# Reading a minibinder's interface with a TlpA family reductase

The target, a TlpA family protein disulfide reductase from Myxococcota: MTRRDLLLGLGASALACGPRPRDTQAPAADGTVALRPADAVFEQVIAGRVTVIDFWATWCEPCRESIPKVIALSQAERARGLVVVGVHVGHGFEQALAFASEAGIDYALFADPEFRLSQHYGARNVPTVVVLDRDGRELLRGDEVDDAMRQAIASALV

The starting design, a 78-residue minibinder: MRRVKVYVRGQPVDADIDENGRITIRPVPDIEDEEYVRLVVMLPDENGRVNIYPIFVPKEKLKTITVDEVIRMYEEQQ

Predicted complex (target, then binder):
């Protein structure tokens, strides 16, 4: 498997995206993950990892206000193995990538233009932050990163 | 009359909600090859969240659907 497989992934979820990418080893800089085009495979990215999924949209003001907390969580826990992914619901993924660059998002972003990932994980509103254990089971969810969420993540990472 | 985020077959459409909860899509897409379409309506609630309602509807409902119908259909299709 070459690095190309992961880099060629599409922005749609593994459920929504047909084409596939090339594989790469661990993210550069100890878990720092550059924004990817649409050929990333969502389920492969989160497999076996304690995961935070942030469901958001660029036009959703409370979503944009929540993102700095998600970034801080990613930075605080990446070295312990936390995976953070953002899922942008609906159209406008190019605007989402522009916002992500300006806001300093350094974790993977996936496009969900057909609401397939949001429906699969039961994200019935935005913002929604979902925390999964290493087996993909939900530990908890909320409208934003809060202290209960940080505590659950820290415990799951032990 | 307020603007509302609505998607028909995954594509955004111009849509508004009136004071009675009627959703008006302008223009209603011309859909010849399907009797049912995926409609997603995103609605802000009183807590600042934006709720997401993905539903399948008969295409004629694109002319005459209300917020209450969207919510009811969503709950039925869970």

The site is mostly loops, displaying the target's aromatic Trp59, His91 and Phe115. The binder meets them with strands 1 and 4, while its strand 5 pairs with the target's backbone at Arg124 and Val126. Polar contacts reach the target's Glu114, Gln119 and Asp143.

All structures and binding changes here are computed, not measured. Each round makes two substitutions in the template, the best design so far, and is compared with it.

## Strands 1, 4 and 5

In round 1, Y7E with R38K is predicted to compromise affinity. In strand 1, the binder's Tyr7 lies against the target's Gly90, His91 and Phe115; glutamate gives up Gly90 but hydrogen-bonds to the His91 backbone. In strand 4, Arg38 bonds to the target's Glu114 backbone and Gln119, whereas lysine, with fewer donors, keeps only Glu114. The binder also moves, and either substitution could be responsible.

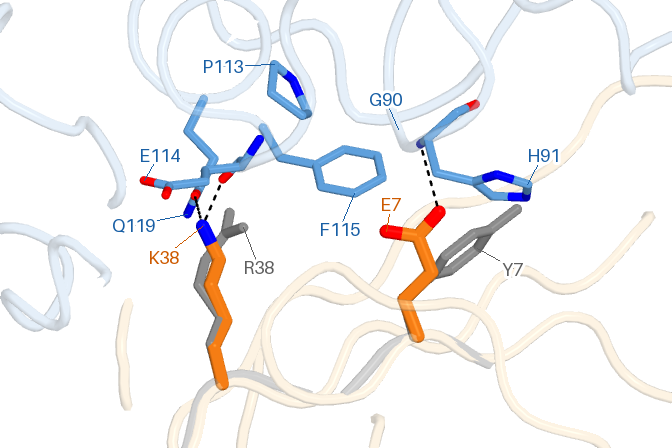
Y7E and R38K near the target's His91, Glu114, Phe115 and Gln119, with old side chains gray, new ones orange and target residues blue. In every panel, a dashed line is a polar contact in that particular model; the description keeps to bonds found in a majority of the models.

The computed verdict on round 2, R38K with I52S, is greatly reduced binding. No reliable arrangement of the complex emerges. The binder's Ile52, in strand 5, normally nestles against the target's Phe115, Arg124 and Asn125, and small, polar serine probably leaves that space underfilled.

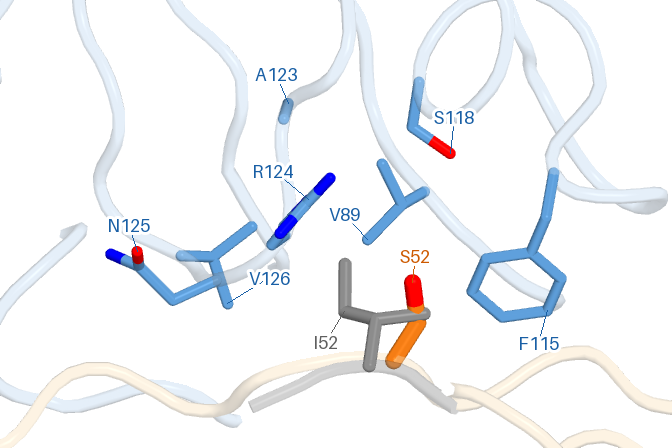
I52S laid onto the template's pose, near the target's Phe115, Arg124 and Asn125.

Round 3, R38A with G48D, is expected to weaken the interaction severely. Again the binder cannot be placed with confidence. Alanine cannot supply Arg38's side-chain hydrogen bonds, and aspartate adds bulk and charge where the binder's Gly48 grazes the target's Pro62.

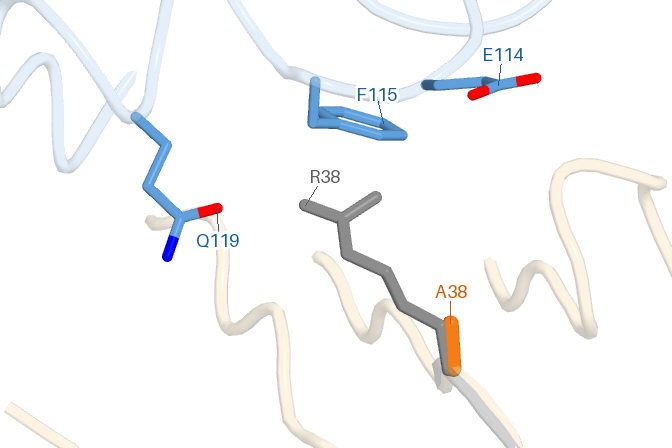
R38A laid onto the template's pose, near the target's Glu114, Phe115 and Gln119.

According to the prediction, round 4's P12M and V50L make the binder no better or worse at holding the target. Methionine preserves the binder loop's contact with the target's His91. In strand 5, leucine keeps valine's contacts with the target's Trp59 and Val126 and also reaches Cys60, as the binder repositions. Both sites seem to accept a larger nonpolar group, but the template stays.

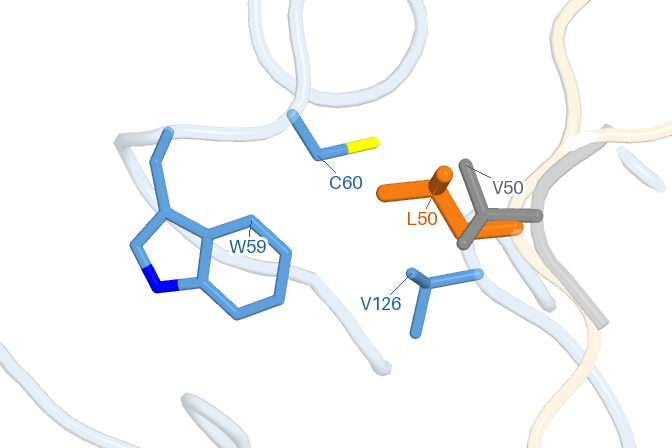
V50L beside the target's Trp59, Cys60 and Val126.

## Strands 1 and 2

Round 5, V8I with I17L, is likely an improvement. Neither binder position, in strands 1 and 2 respectively, touches the target consistently before or after, so contacts do not explain the gain. These conservative hydrophobic changes may settle the binder's own fold. Both enter the template.

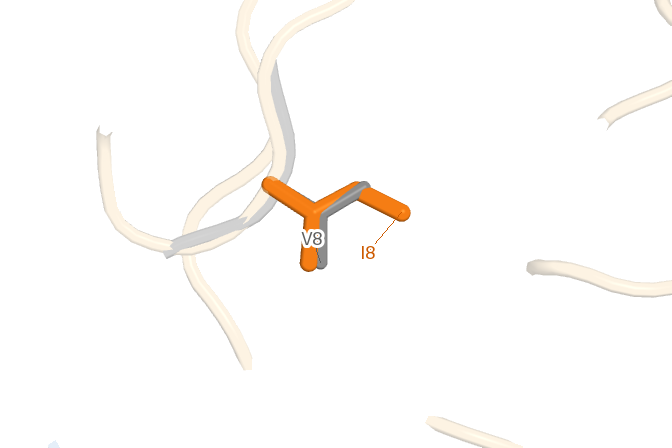
V8I, with no target residue near enough to draw.

## The polar contacts and their surroundings

If the binder acquires R38E and R49L in round 6, the complex is expected to be less stable. In an altered pose, the binder's Glu38 keeps the bond to the target's Gln119 and trades the Glu114 backbone for a salt bridge with Arg116. In strand 5, Leu49 touches the target's Asn125, Pro127 and Asp143, but cannot form Arg49's salt bridge to Asp143.

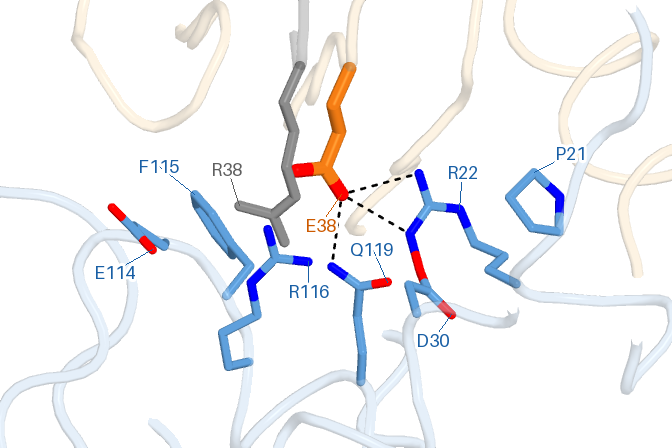
R38E near the target's Glu114, Arg116 and Gln119.

Predicted affinity also falls in round 7, with D33E and R49L. Binder loop position 33 makes no lasting target contact with either acid, and Leu49 again forfeits the bridge to the target's Asp143. With Arg38 intact this time, that lost charge pairing is the likeliest cause.

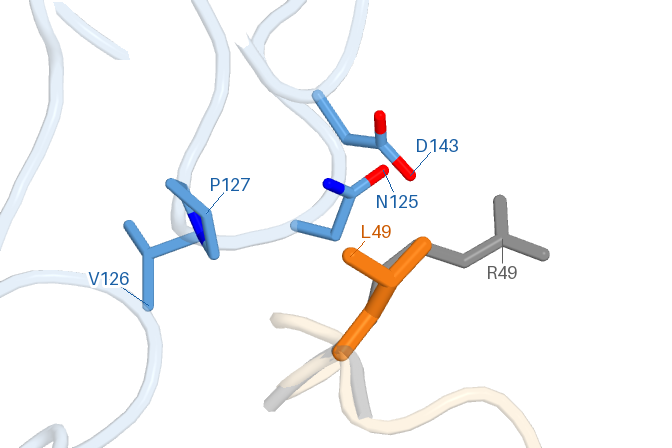
R49L near the target's Asn125, Pro127 and Asp143.

The modelled verdict on round 8, Y7V with E34T, is sharply reduced binding. Valine retains the target's Phe115 but no longer reaches Gly90, while binder loop position 34 stays off the interface. The binder moves, and its Arg49 loses packing with the target's Asn125. Together with round 1, this suggests that tyrosine's broad ring suits position 7.

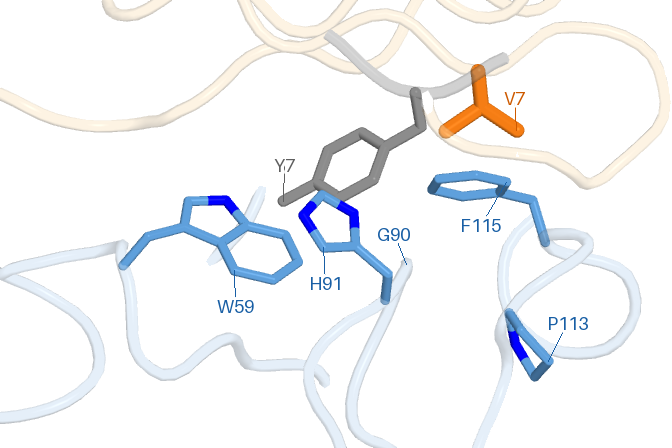
Y7V near the target's Gly90, His91 and Phe115.

## The margins of the interface

Round 9, F56V with Q78V, is predicted to weaken the interaction. Binder position 56, in strand 5, has no persistent target contact, and terminal position 78 only brushes the target's Arg124 with either side chain. The binder sits differently, but the contacts offer no clear explanation.

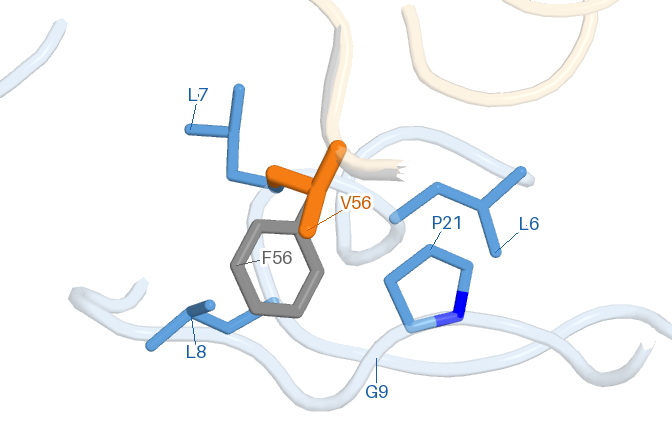
F56V with the target's Leu6, Leu7, Leu8, Gly9 and Pro21.

According to the prediction, round 10's R3E and D16T make the binder better at holding the target. Near the binder's N-terminus, Glu3 rests against the target's Trp59, which Arg3 did not reliably contact; position 16, in strand 2, remains off the interface. The binder's Pro44 also gains packing with the target's Trp59, Val50 with Cys60, and Tyr7 with His91. A snugger fit around Trp59 may explain the gain, though neither substitution is tested alone. Both join the template.

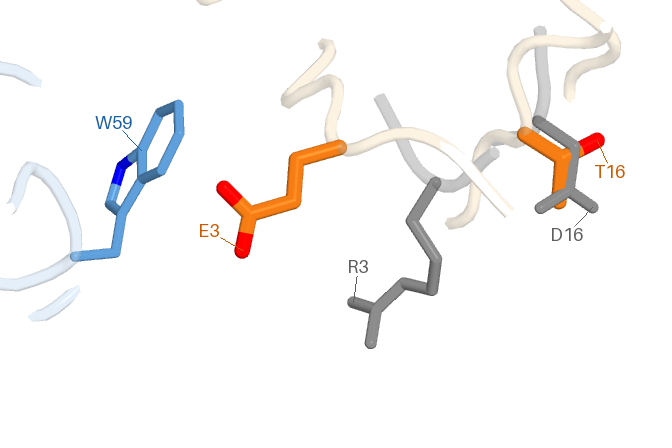
R3E and D16T, with the target's Trp59.

Round 11, R9Q with F56D, is likely a wash. Neither binder loop position 9 nor position 56 engages the target steadily, before or after. The binder's Arg38 loses its bond to the target's Glu114 backbone without evident cost, so that bond may be dispensable. The template is kept.

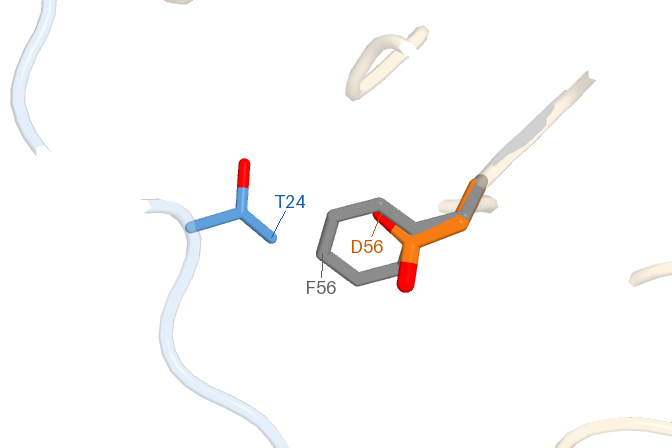
F56D with the target's Thr24.

With round 12's L43V and I71V, the complex is expected to be about as stable as before. These substitutions trim side chains in the binder's strand 4 and helix 2 that make no regular target contact. A new hydrogen bond from the binder's Gly10 backbone to the target's His91 brings no net benefit, and neither substitution is adopted.

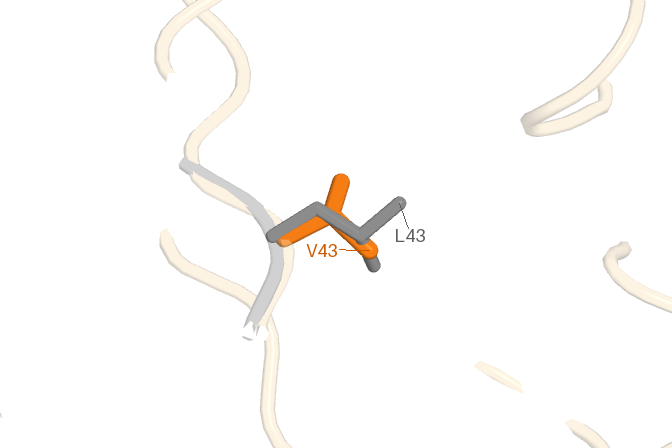
L43V, with no target residue near enough to draw.

## Around the target's Trp59 and Phe115

In round 13, R38H with V50S is predicted to compromise affinity badly. The binder's shorter His38 merely skims the target's Glu114 and Gln119. Ser50 keeps the backbone pairing with the target's Val126 and contact with Trp59, but loses packing with Cys60 and Val126. The binder's Glu3 and Pro44 also leave Trp59. Since leucine was tolerated, position 50 probably needs nonpolar bulk.

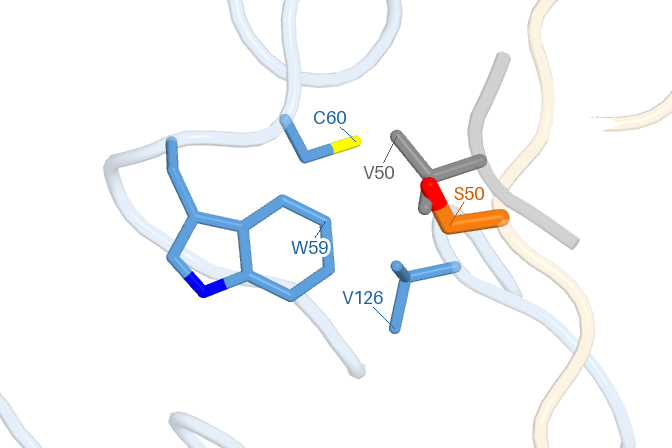
V50S beside the target's Trp59, Cys60 and Val126.

The computed verdict on round 14, R38Q with Q78Y, is reduced binding. The binder's Gln38 bonds to the target's Glu114 backbone but not Gln119. Its Tyr78 now bonds to Gln119 and contacts the target's Pro27 and Gly31. These additions apparently cannot compensate, as the binder repositions and its Glu3 and Pro44 part from the target's Trp59.

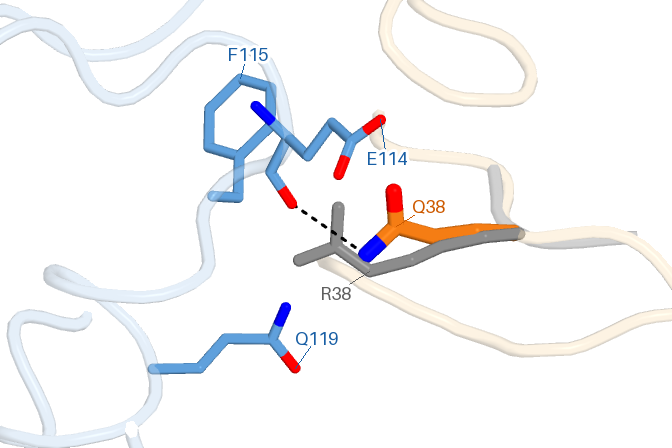
R38Q near the target's Glu114, Phe115 and Gln119.

Round 15, R49V with I52Y, is expected to weaken the interaction greatly. The binder's Val49 loses the salt bridge to the target's Asp143 and the hydrogen bond to Asn125. Tyr52 adds contacts with the target's Ser118 and Ala123, and bonds to the Ala123 and Asn125 backbone. However, the binder moves, separating its Glu3 and Lys5 from the target's Trp59 and its Met42 from Phe115. Satisfying the new hydroxyl may come at the expense of that packing.

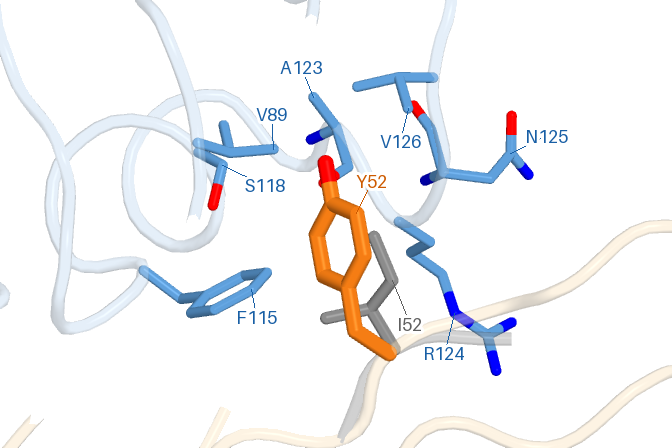
I52Y near the target's Phe115, Ser118, Ala123 and Asn125.

According to the prediction, round 16's M42Q and G48I make the binder far worse at holding the target. No dependable binding pose is found. The binder's Met42, in strand 4, contacts the target's Trp59 and Phe115, aromatic surroundings that should suit polar glutamine poorly. Isoleucine may also crowd the target's Cys60 and Pro62 or strain the binder's backbone where glycine fitted.

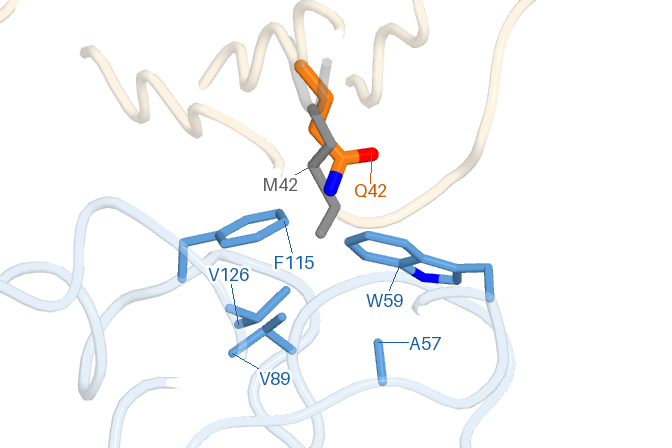
M42Q near the target's Trp59, Phe115 and Val126.

Round 17, P44R with I52F, likely makes no difference. In strand 4, the binder's Arg44 keeps proline's contact with the target's Trp59 and bonds to its backbone. Phe52 retains isoleucine's contacts and adds the target's Val89, Ser118, Ala123 and Val126, though the binder's Arg49 loses packing with Asp143. A ring evidently fits at position 52, so size alone is unlikely to explain round 15. The template stands.

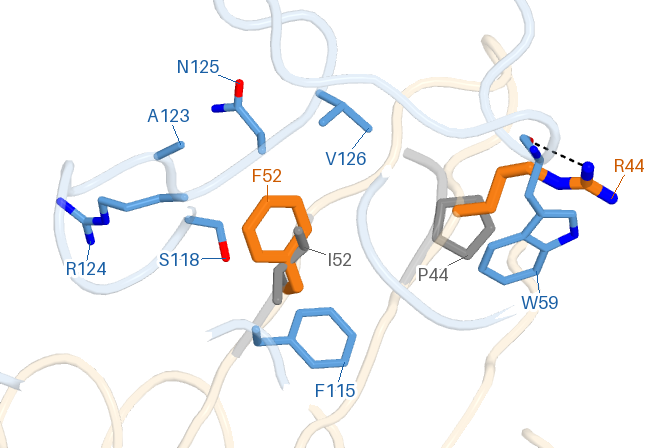
I52F and P44R with the target's Trp59, Phe115, Arg124 and Val126.

## The whole interface

The best design is round 10's, carrying R3E, V8I, D16T and I17L: MREVKVYIRGQPVDATLDENGRITIRPVPDIEDEEYVRLVVMLPDENGRVNIYPIFVPKEKLKTITVDEVIRMYEEQQ

It is predicted to bind far better than the starting design, with a confidently modelled interface.

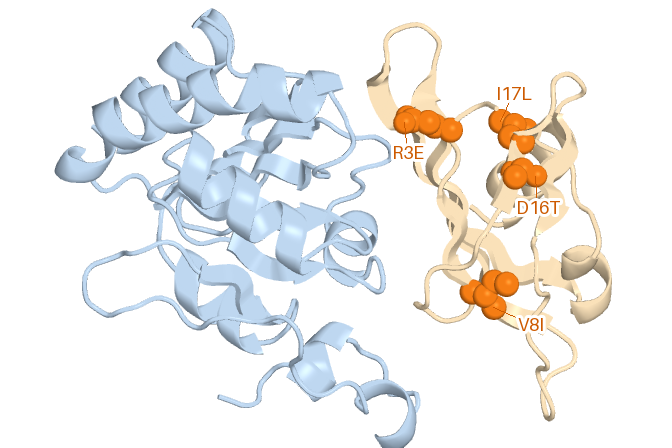
The whole complex, with the target pale blue, the binder pale orange and side chains changed from the start as orange spheres.

The predictions favor keeping the original interface and refining around it. Binder positions 42, 50 and 52 cover the target's Trp59 and Phe115 and appear to need nonpolar side chains: methionine at 42, valine or leucine at 50, and isoleucine or phenylalanine at 52. The backbones of 50 and 52 pair with the target's Val126 and Arg124. Tyrosine is favored at 7, against the target's Gly90, His91 and Phe115, and the binder's Glu3, Lys5 and Pro44 complete the contact with Trp59.

Among polar contacts, the predictions favor arginine at binder position 49, for the target's Asp143, and at 38, for Gln119 and the Glu114 backbone. Every variant replacing either fares worse, although each carries a second substitution. With the same caveat, the predictions argue against replacing the binder's Gly48, shrinking its Tyr7, or putting polar groups at 42, 50 or 52, and they give no reward for extra contacts that come with a looser hold on the target's Trp59.